Interviewer: The target is a DUF3168 domain-containing protein from Lactobacillales, with this sequence: MNDQYIFDKAYTLIQQLGIDIYTYKQMNDVDYPFIEMSNTDTDRLITKSGSIQTISLSIDIWGLASERKNITTIKSMIIDILIRNFQVKESEIEDRILTDTSTTDTLLHGVLVVPIYLN

The starting nanobody is: QVQLVESGGGVVQPGRSLRLSCAASGFTSSIKQMGWYRQAPGKQRELVASIISILDIINYADSVKGRFTISRDNSKNTMYLQMNSLKPEDTAVYYCATSRRAFATNPDYWGQGTQVTVSS

Computed backbone of the complex, before any changes:
């Protein structure tokens, strides 16, 4: 089991929400809301009995500031999907919503970083 | 392609009820969101109620909360709008619409509409 397998499984599960997902930073005209799944990070801890490996999955949710309730709902659904389908410690999830004013539209940016434990 | 057929419109007195139906056919497995929209003469089309299919998330316009109820029968690919306590300002052409995207602002497919007239 590797990071590509974890990423692909997560992508397929989240895709079922019916929201557009992009695997790279979106720079062009797209309809809100959308999800970016662009990064994974791997950590290894060597122990006496072997290694403990986690893959941190980064998920970004972009939407209009006027639609905060939708963004919060999407974020919660992604967390639930990941907790139900992977080895995840809920207390270790980074979970934030930021306001982004760098564009003409004011946006909300949901930030999830989810450490997933490998067996 | 998705085809949408509305029914159940008509002329009623204020305070009365109507039930609209929307039957979907064609590529119905692609539907992620269904909704009812309305357009009164001289006004912009507005969302009345919506359902996001797989999530069973229901939204209502503030003007209809507590009076209108959206529901669906998954086995028949049919959506309903129960409209109670109708007011003259509910007079409009009512449209069924669907989208291939959840939380979509703009639907992909529209029905032809059904007239609802509330007058004394």
């Amino acid at each position: 089991m590797n990071d590509q397998y974890i990423f692909d499984k997560a992508y397929t599960l989240i895709q079922q929400l019916g929201i557009d997902i992009y695997t790279y930073k979106q720079m062009n005209d797209v309809d809100y809301p959308f999800i970016e799944m662009s990064n994974t990070d791997t950590d290894r801890l060597i122990t006496k009995s072997g290694s403990i490996q986690t893959i941190s999955l980064s998920i970004d949710i972009w939407g209009l500031a006027s639609e905060r309730k939708n963004i919060t709902t999407i974020k919660s659904m992604i967390i639930d999907i990941l907790i139900r389908n992977f080895q995840v410690k809920e207390s270790e999830i980074e979970d934030r919503i930021l306001t982004d004013t760098s564009t003409t539209d004011t946006l909300l940016h949901g930030v999830l970083v989810v450490p997933i434990y490998l067996n | 392609q998705v085809q949408l057929v509305e029914s159940g419109g008509g002329v009623v007195q204020p305070g009365r009820s109507l039930r609209l139906s929307c039957a979907a056919s064609g590529f119905t497995s692609s539907i992620k969101q269904m909704g009812w929209y309305r357009q009164a003469p001289g006004k912009q089309r507005e969302l009345v109620a919506s359902i996001i299919s797989i999530l069973d998330i229901i939204n209502y316009a503030d003007s209809v909360k507590g009076r209108f109820t959206i529901s669906r029968d998954n086995s028949k690919n049919t959506m309903y709008l129960q409209m109670n306590s109708l007011k003259p300002e509910d007079t409009a052409v009512y449209y069924c619409a669907t989208s291939r995207r959840a939380f979509a602002t703009n639907p992909d497919y529209w029905g032809q509409g059904t007239q609802v007239t509330v007058s004394s």

Designer: All structures and all effects on binding are computed rather than measured.

Interviewer: Numbering sequentially along each chain, what does Phe103Ser in the binder's CDR3 do?

Designer: Predicted binding is reduced. Phe103 rests against the target's Ile19, Pro33, Asn70 and Ile74, and with serine no reliable pose emerges. A small polar group probably cannot fill this largely hydrophobic site.

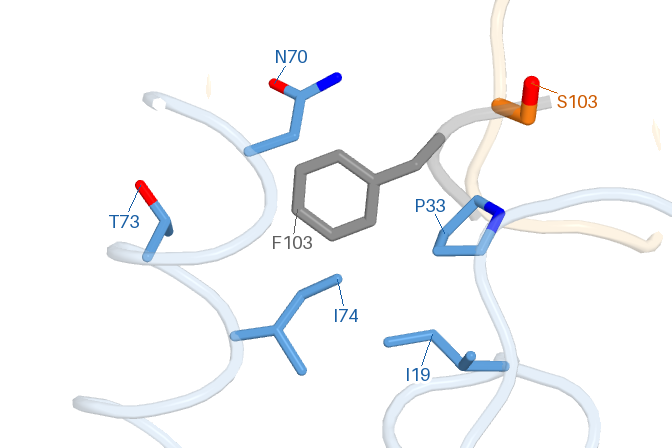
Phe103Ser near target Ile19, Pro33 and Ile74, with the old side chain gray, the new one orange and target residues blue. These views use one predicted model apiece and draw its polar contacts as dashes; the description keeps to bonds found in a majority of the models.

Interviewer: And Phe103Tyr?

Designer: It also scores below the parent sequence, with no dependable placement. The ring remains, so the site may lack room or a partner for the added hydroxyl.

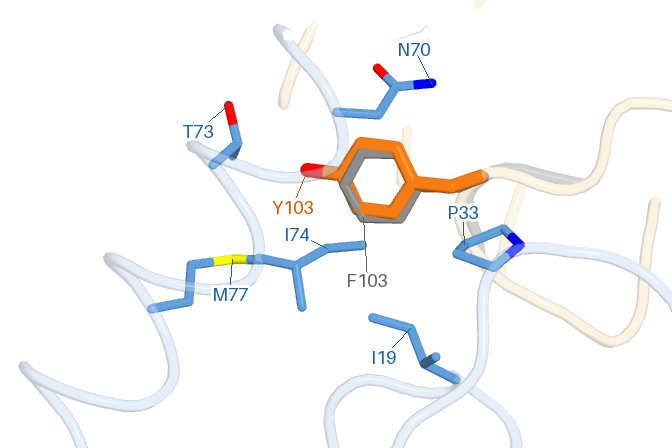
Phe103Tyr beside target Pro33, Ile74 and Met77.

Interviewer: What about Asn59Gln in CDR2?

Designer: Predicted binding is improved, and Gln59 joins the parent sequence. Asparagine has no steady contact, while glutamine, one methylene longer, hydrogen-bonds to target Asn70. The binder's Phe103 also gains contact with target Met77.

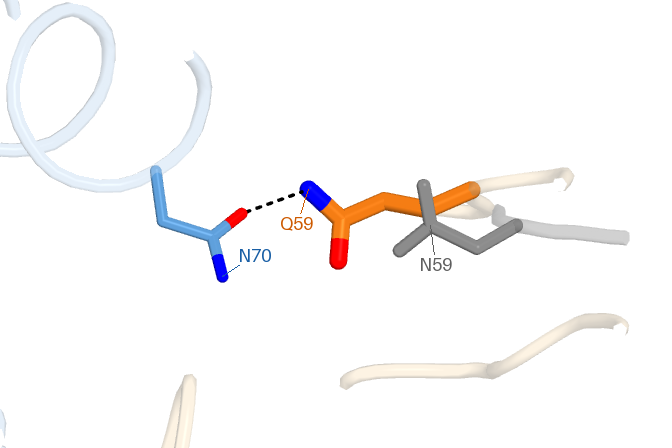
Asn59Gln with target Asn70.

Interviewer: How does Lys32Leu in CDR1 fare?

Designer: It comes out ahead in the prediction and is kept. Lysine lies against target Gly18, which leucine only grazes, and binder Arg101 loses its salt bridge to target Asp20. These contacts don't explain the gain.

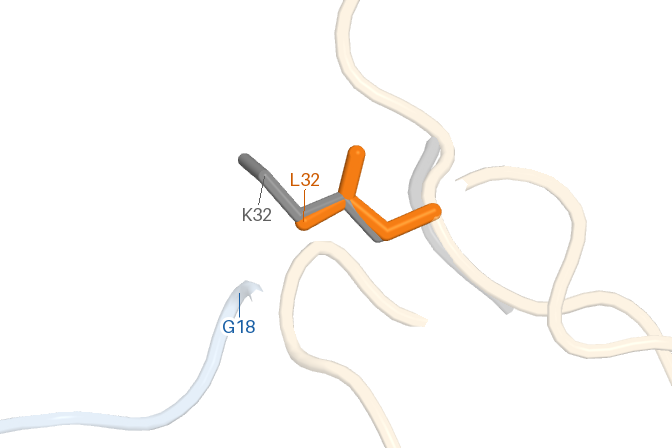
Lys32Leu beside target Gly18.

Interviewer: Suppose Leu32Lys comes with Leu55Gly in CDR2 and Arg101Asn in CDR3?

Designer: The calculation strongly disfavors that variant. Lys32 again meets target Gly18, but Gly55 loses leucine's packing against target Leu17 and Met77. Asn101 trades a salt bridge with target Asp31 for hydrogen bonds to the backbone of Asp20 and Pro33. This variant alone cannot apportion the blame.

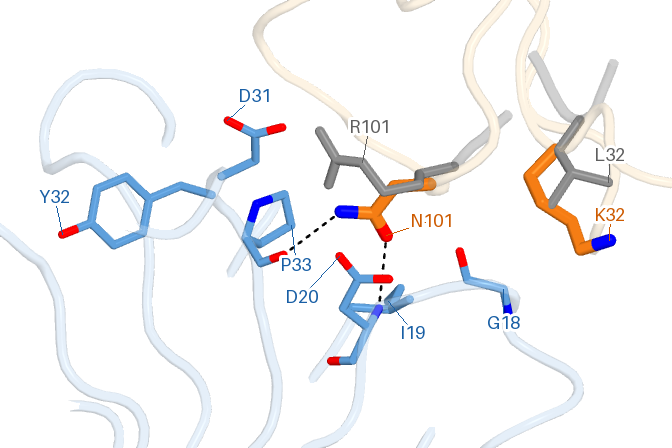
Arg101Asn and Leu32Lys near target Gly18, Asp20 and Asp31.

Interviewer: What happens with Thr105Val in CDR3?

Designer: Predicted binding is essentially unchanged, and Thr105 stays. Threonine hydrogen-bonds to the target's Glu67 and Tyr32 backbone. Valine loses those bonds but still fits against target Leu64 and Glu67, suggesting that shape matters more here than the hydroxyl.

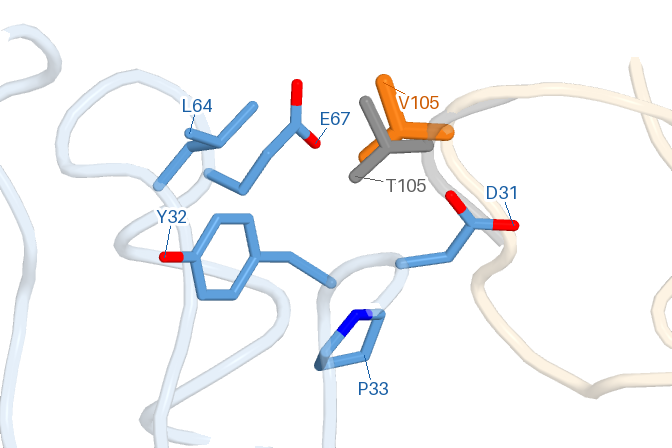
Thr105Val with target Tyr32, Leu64 and Glu67.

Interviewer: And Gln59Arg?

Designer: It scores far below the parent sequence. No trustworthy pose replaces the one where glutamine bonds to target Asn70. Arginine's length or charge may be unsuitable there.

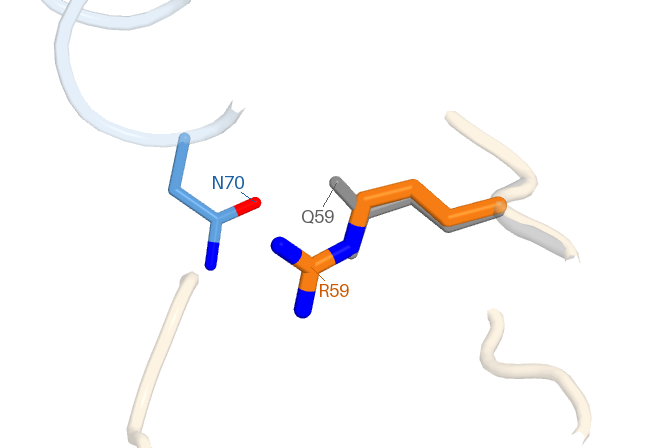
Gln59Arg near target Asn70.

Interviewer: What of Phe103Thr, Thr105Asp and Asn106Pro together in CDR3?

Designer: Predicted binding is greatly reduced, and the placement is uncertain. The aromatic ring is gone, aspartate might repel target Glu67, and proline could distort the loop where asparagine brushes target Asp31. Any of these could contribute.

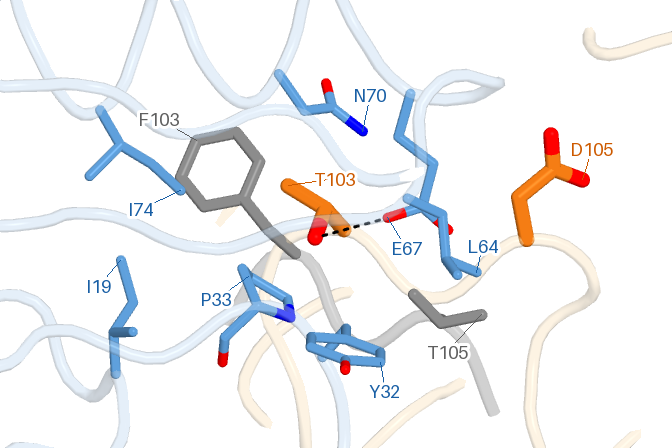
Phe103Thr and Thr105Asp near target Pro33, Glu67 and Ile74.

Interviewer: What does Arg101Asn do alone?

Designer: It is predicted to be very damaging. Arginine lies against target Asp31 and pairs with its charge, whereas the shorter, neutral asparagine only skims target Gly18, Ile19, Asp20 and Pro33. This acidic patch seems to call for reach and positive charge.

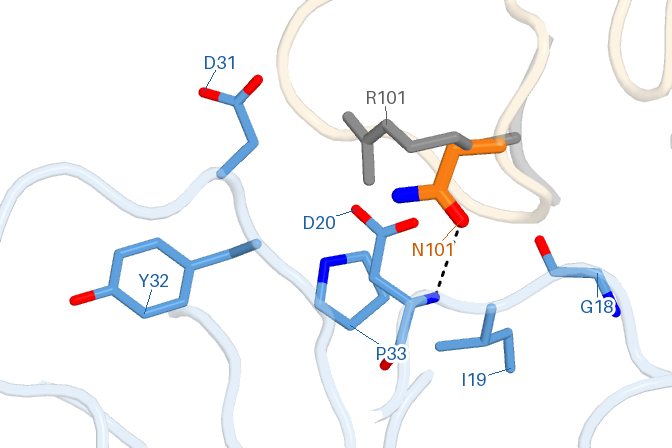
Arg101Asn with target Asp20, Asp31 and Pro33.

Interviewer: How about Ala104Gly in CDR3?

Designer: That comes out far behind in the prediction, without a settled pose. Alanine's light touch on target Tyr32 and Pro33 hardly explains this. Glycine may make the loop too flexible to position the binder's neighboring Phe103.

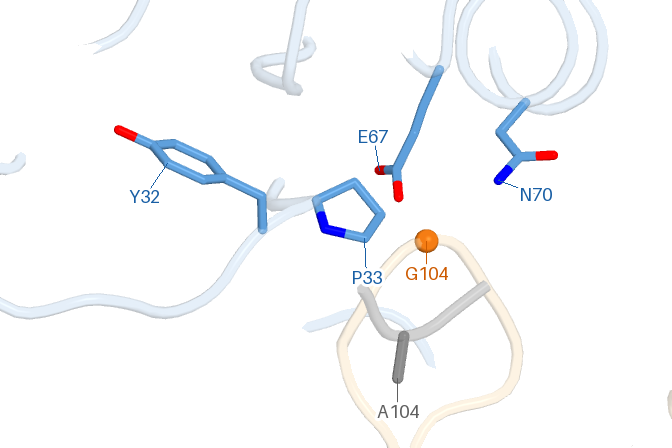
Ala104Gly beside target Tyr32 and Pro33.

Interviewer: And Leu55Ile, Gln59Met and Asn106His combined?

Designer: The calculation disfavors them. Ile55 still meets target Leu17 and Met77, and His106 grazes target Asp31 as asparagine does. Met59 loses the hydrogen bond to target Asn70, a plausible cause, though it is not isolated.

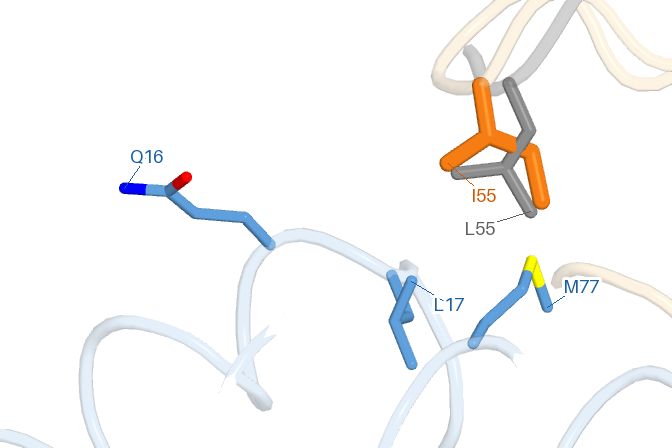
Leu55Ile with target Gln16, Leu17 and Met77.

Interviewer: What about Ile54Tyr in CDR2 with Arg101Thr and Phe103Leu?

Designer: The variant scores far below the parent sequence and has no reliable pose. It removes the charge facing target Asp31 and the ring against Pro33 and Ile74, while adding bulk near target Gln16 and Leu17. Their separate effects are unknown.

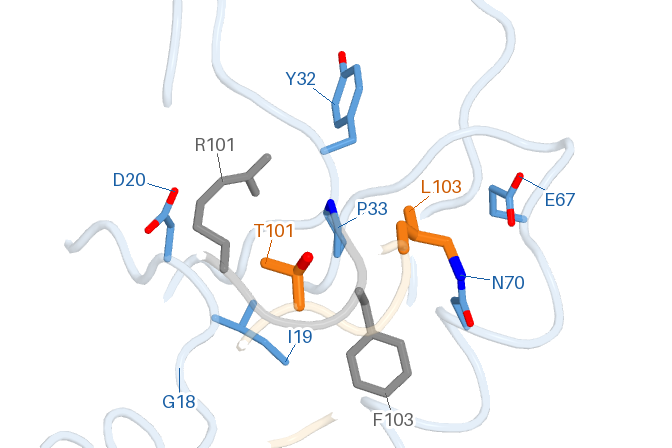
Phe103Leu and Arg101Thr near target Asp20, Pro33 and Asn70.

Interviewer: How do Ser29Gly in CDR1, Ile54Asn in CDR2 and Ala102Thr in CDR3 fare?

Designer: They are predicted to be advantageous together, and all enter the parent sequence. Ile54 scarcely reaches target Gln16 and Leu17, whereas Asn54 hydrogen-bonds to their backbone. Thr102 keeps alanine's main-chain bond with target Gly18 and adds bonds to the backbone of Leu17 and Gly18. Position 29 has no steady contact either way. Satisfying exposed backbone groups may be what helps.

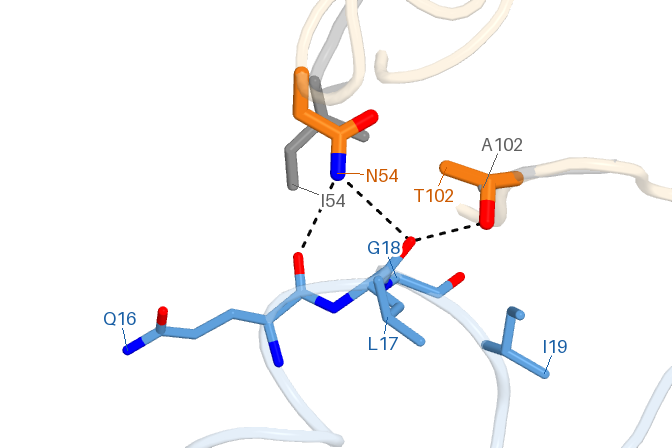
Ala102Thr and Ile54Asn beside target Gln16, Leu17 and Gly18.

Interviewer: What follows from Arg101Asn, Phe103Leu and Thr105Ala?

Designer: Predicted binding is sharply reduced, with no dependable placement. The edits remove the charge that pairs with target Asp31, the ring against target Ile74 and the hydroxyl bonded to target Glu67. Arg101Asn might suffice, given its effect alone.

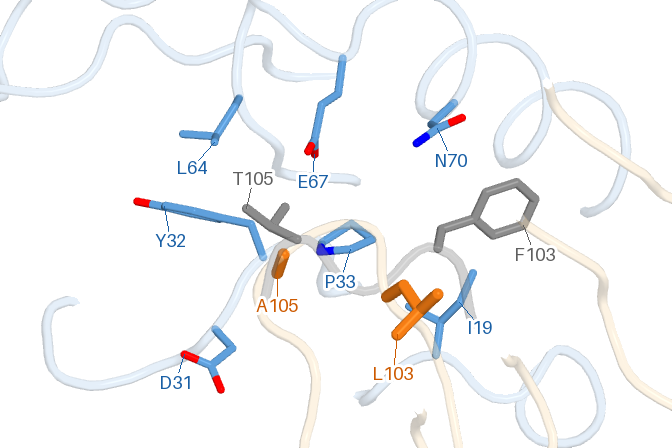
Phe103Leu and Thr105Ala near target Tyr32, Pro33 and Glu67.

Interviewer: And Thr102Ala by itself?

Designer: It is predicted to be tolerated, scoring about level, so Thr102 remains. Alanine loses the side-chain hydrogen bonds but keeps the main-chain bond to target Gly18, against which binder Leu32 now settles. That points to Asn54 for the earlier gain, though it is not separated from Gly29.

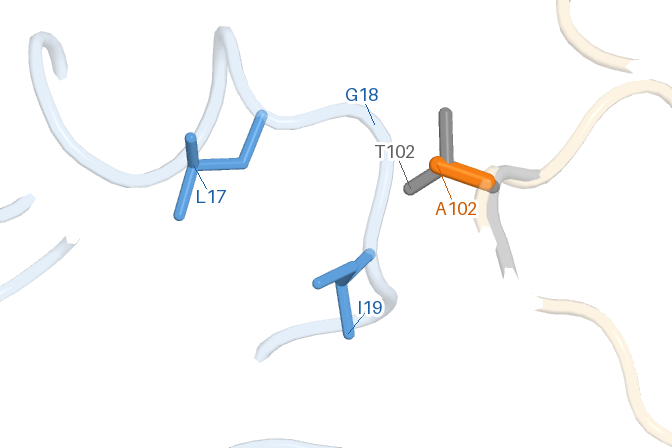
Thr102Ala with target Leu17, Gly18 and Ile19.

Interviewer: What about Leu55Met, Phe103Thr and Thr105Trp?

Designer: They come out far behind in the prediction, and the pose is unresolved. Losing the ring is a likely factor, but tryptophan could also crowd target Leu64 and Glu67, and methionine may fit differently against target Leu17 and Met77.

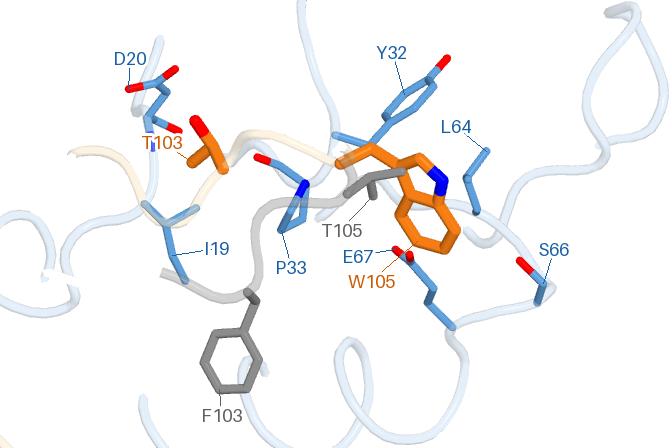
Phe103Thr and Thr105Trp near target Pro33, Leu64 and Glu67.

Interviewer: And Asn54Gln, Leu55Tyr and Phe103Asn?

Designer: The calculation heavily disfavors this variant too, giving no clear pose. Glutamine may overshoot the backbone of target Gln16 and Leu17, while the other edits bring polar groups to the hydrophobic surface around target Met77. No single edit can be blamed.

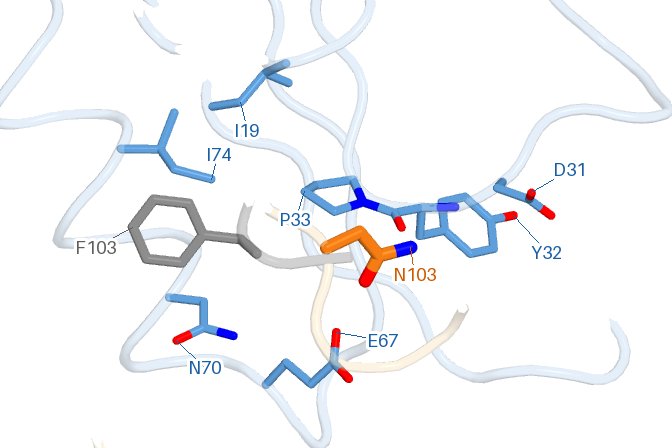
Phe103Asn beside target Pro33, Asn70 and Ile74.

Interviewer: What does Thr105Arg do?

Designer: Predicted binding is reduced. Arginine forms a salt bridge with target Glu67, and binder Asn106 gains a hydrogen bond to target Asp31. However, the bonds to target Tyr32 disappear, and binder Phe103 loses contact with target Thr73. Since valine sheds the same Tyr32 bonds harmlessly, bulk shifting the loop is the likelier cause.

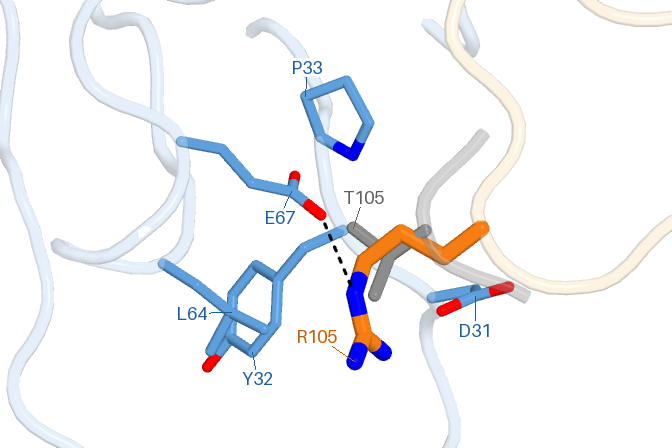
Thr105Arg with target Tyr32, Leu64 and Glu67.

Interviewer: And Leu55His?

Designer: It scores far below the parent sequence. Histidine still touches target Leu17 and Met77, but binder Asn54 loses its bond to the Leu17 backbone. A polar ring probably suits this greasy patch poorly and disturbs its neighbor.

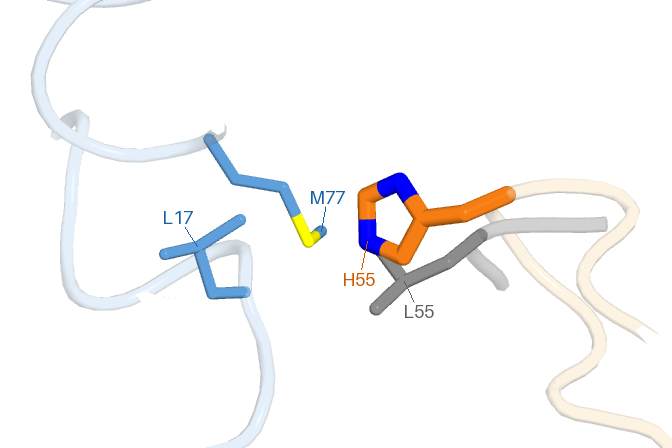
Leu55His beside target Leu17 and Met77.

Interviewer: Which design is best overall?

Designer: The one carrying Ser29Gly, Lys32Leu, Ile54Asn, Asn59Gln and Ala102Thr. Its predicted binding is greatly improved over the start, and its interface is modelled with confidence. Its sequence is: QVQLVESGGGVVQPGRSLRLSCAASGFTGSILQMGWYRQAPGKQRELVASIISNLDIIQYADSVKGRFTISRDNSKNTMYLQMNSLKPEDTAVYYCATSRRTFATNPDYWGQGTQVTVSS

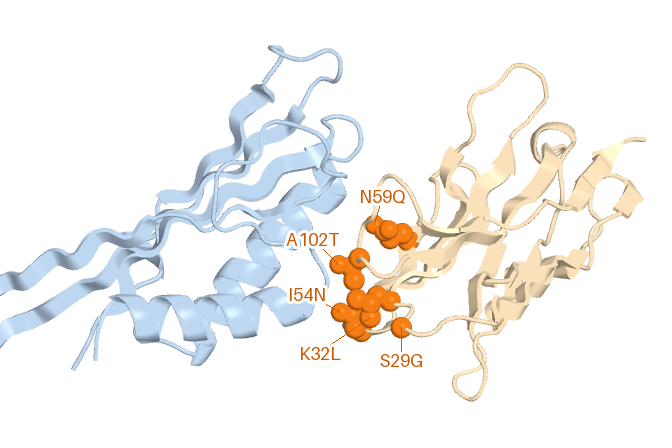
The final complex, with the target pale blue, the binder pale orange and side chains that differ from the start as orange spheres.

Interviewer: What does this target want from a binder?

Designer: In CDR3, the predictions favor phenylalanine at 103 against target Pro33, Ile74 and Met77, arginine at 101 for target Asp31, and alanine over glycine at 104. Position 105 takes a compact threonine or valine, and 102 takes threonine or alanine, both bonding through the main chain to target Gly18.

In CDR2, they favor leucine at 55 on target Leu17 and Met77, glutamine at 59 reaching target Asn70, and probably asparagine at 54 for the target's backbone. In CDR1, leucine is preferred to lysine at 32 for unclear reasons.

They argue against serine or even tyrosine at 103, a short neutral residue at 101, histidine at 55, and arginine at 59 or 105, even where it adds a salt bridge.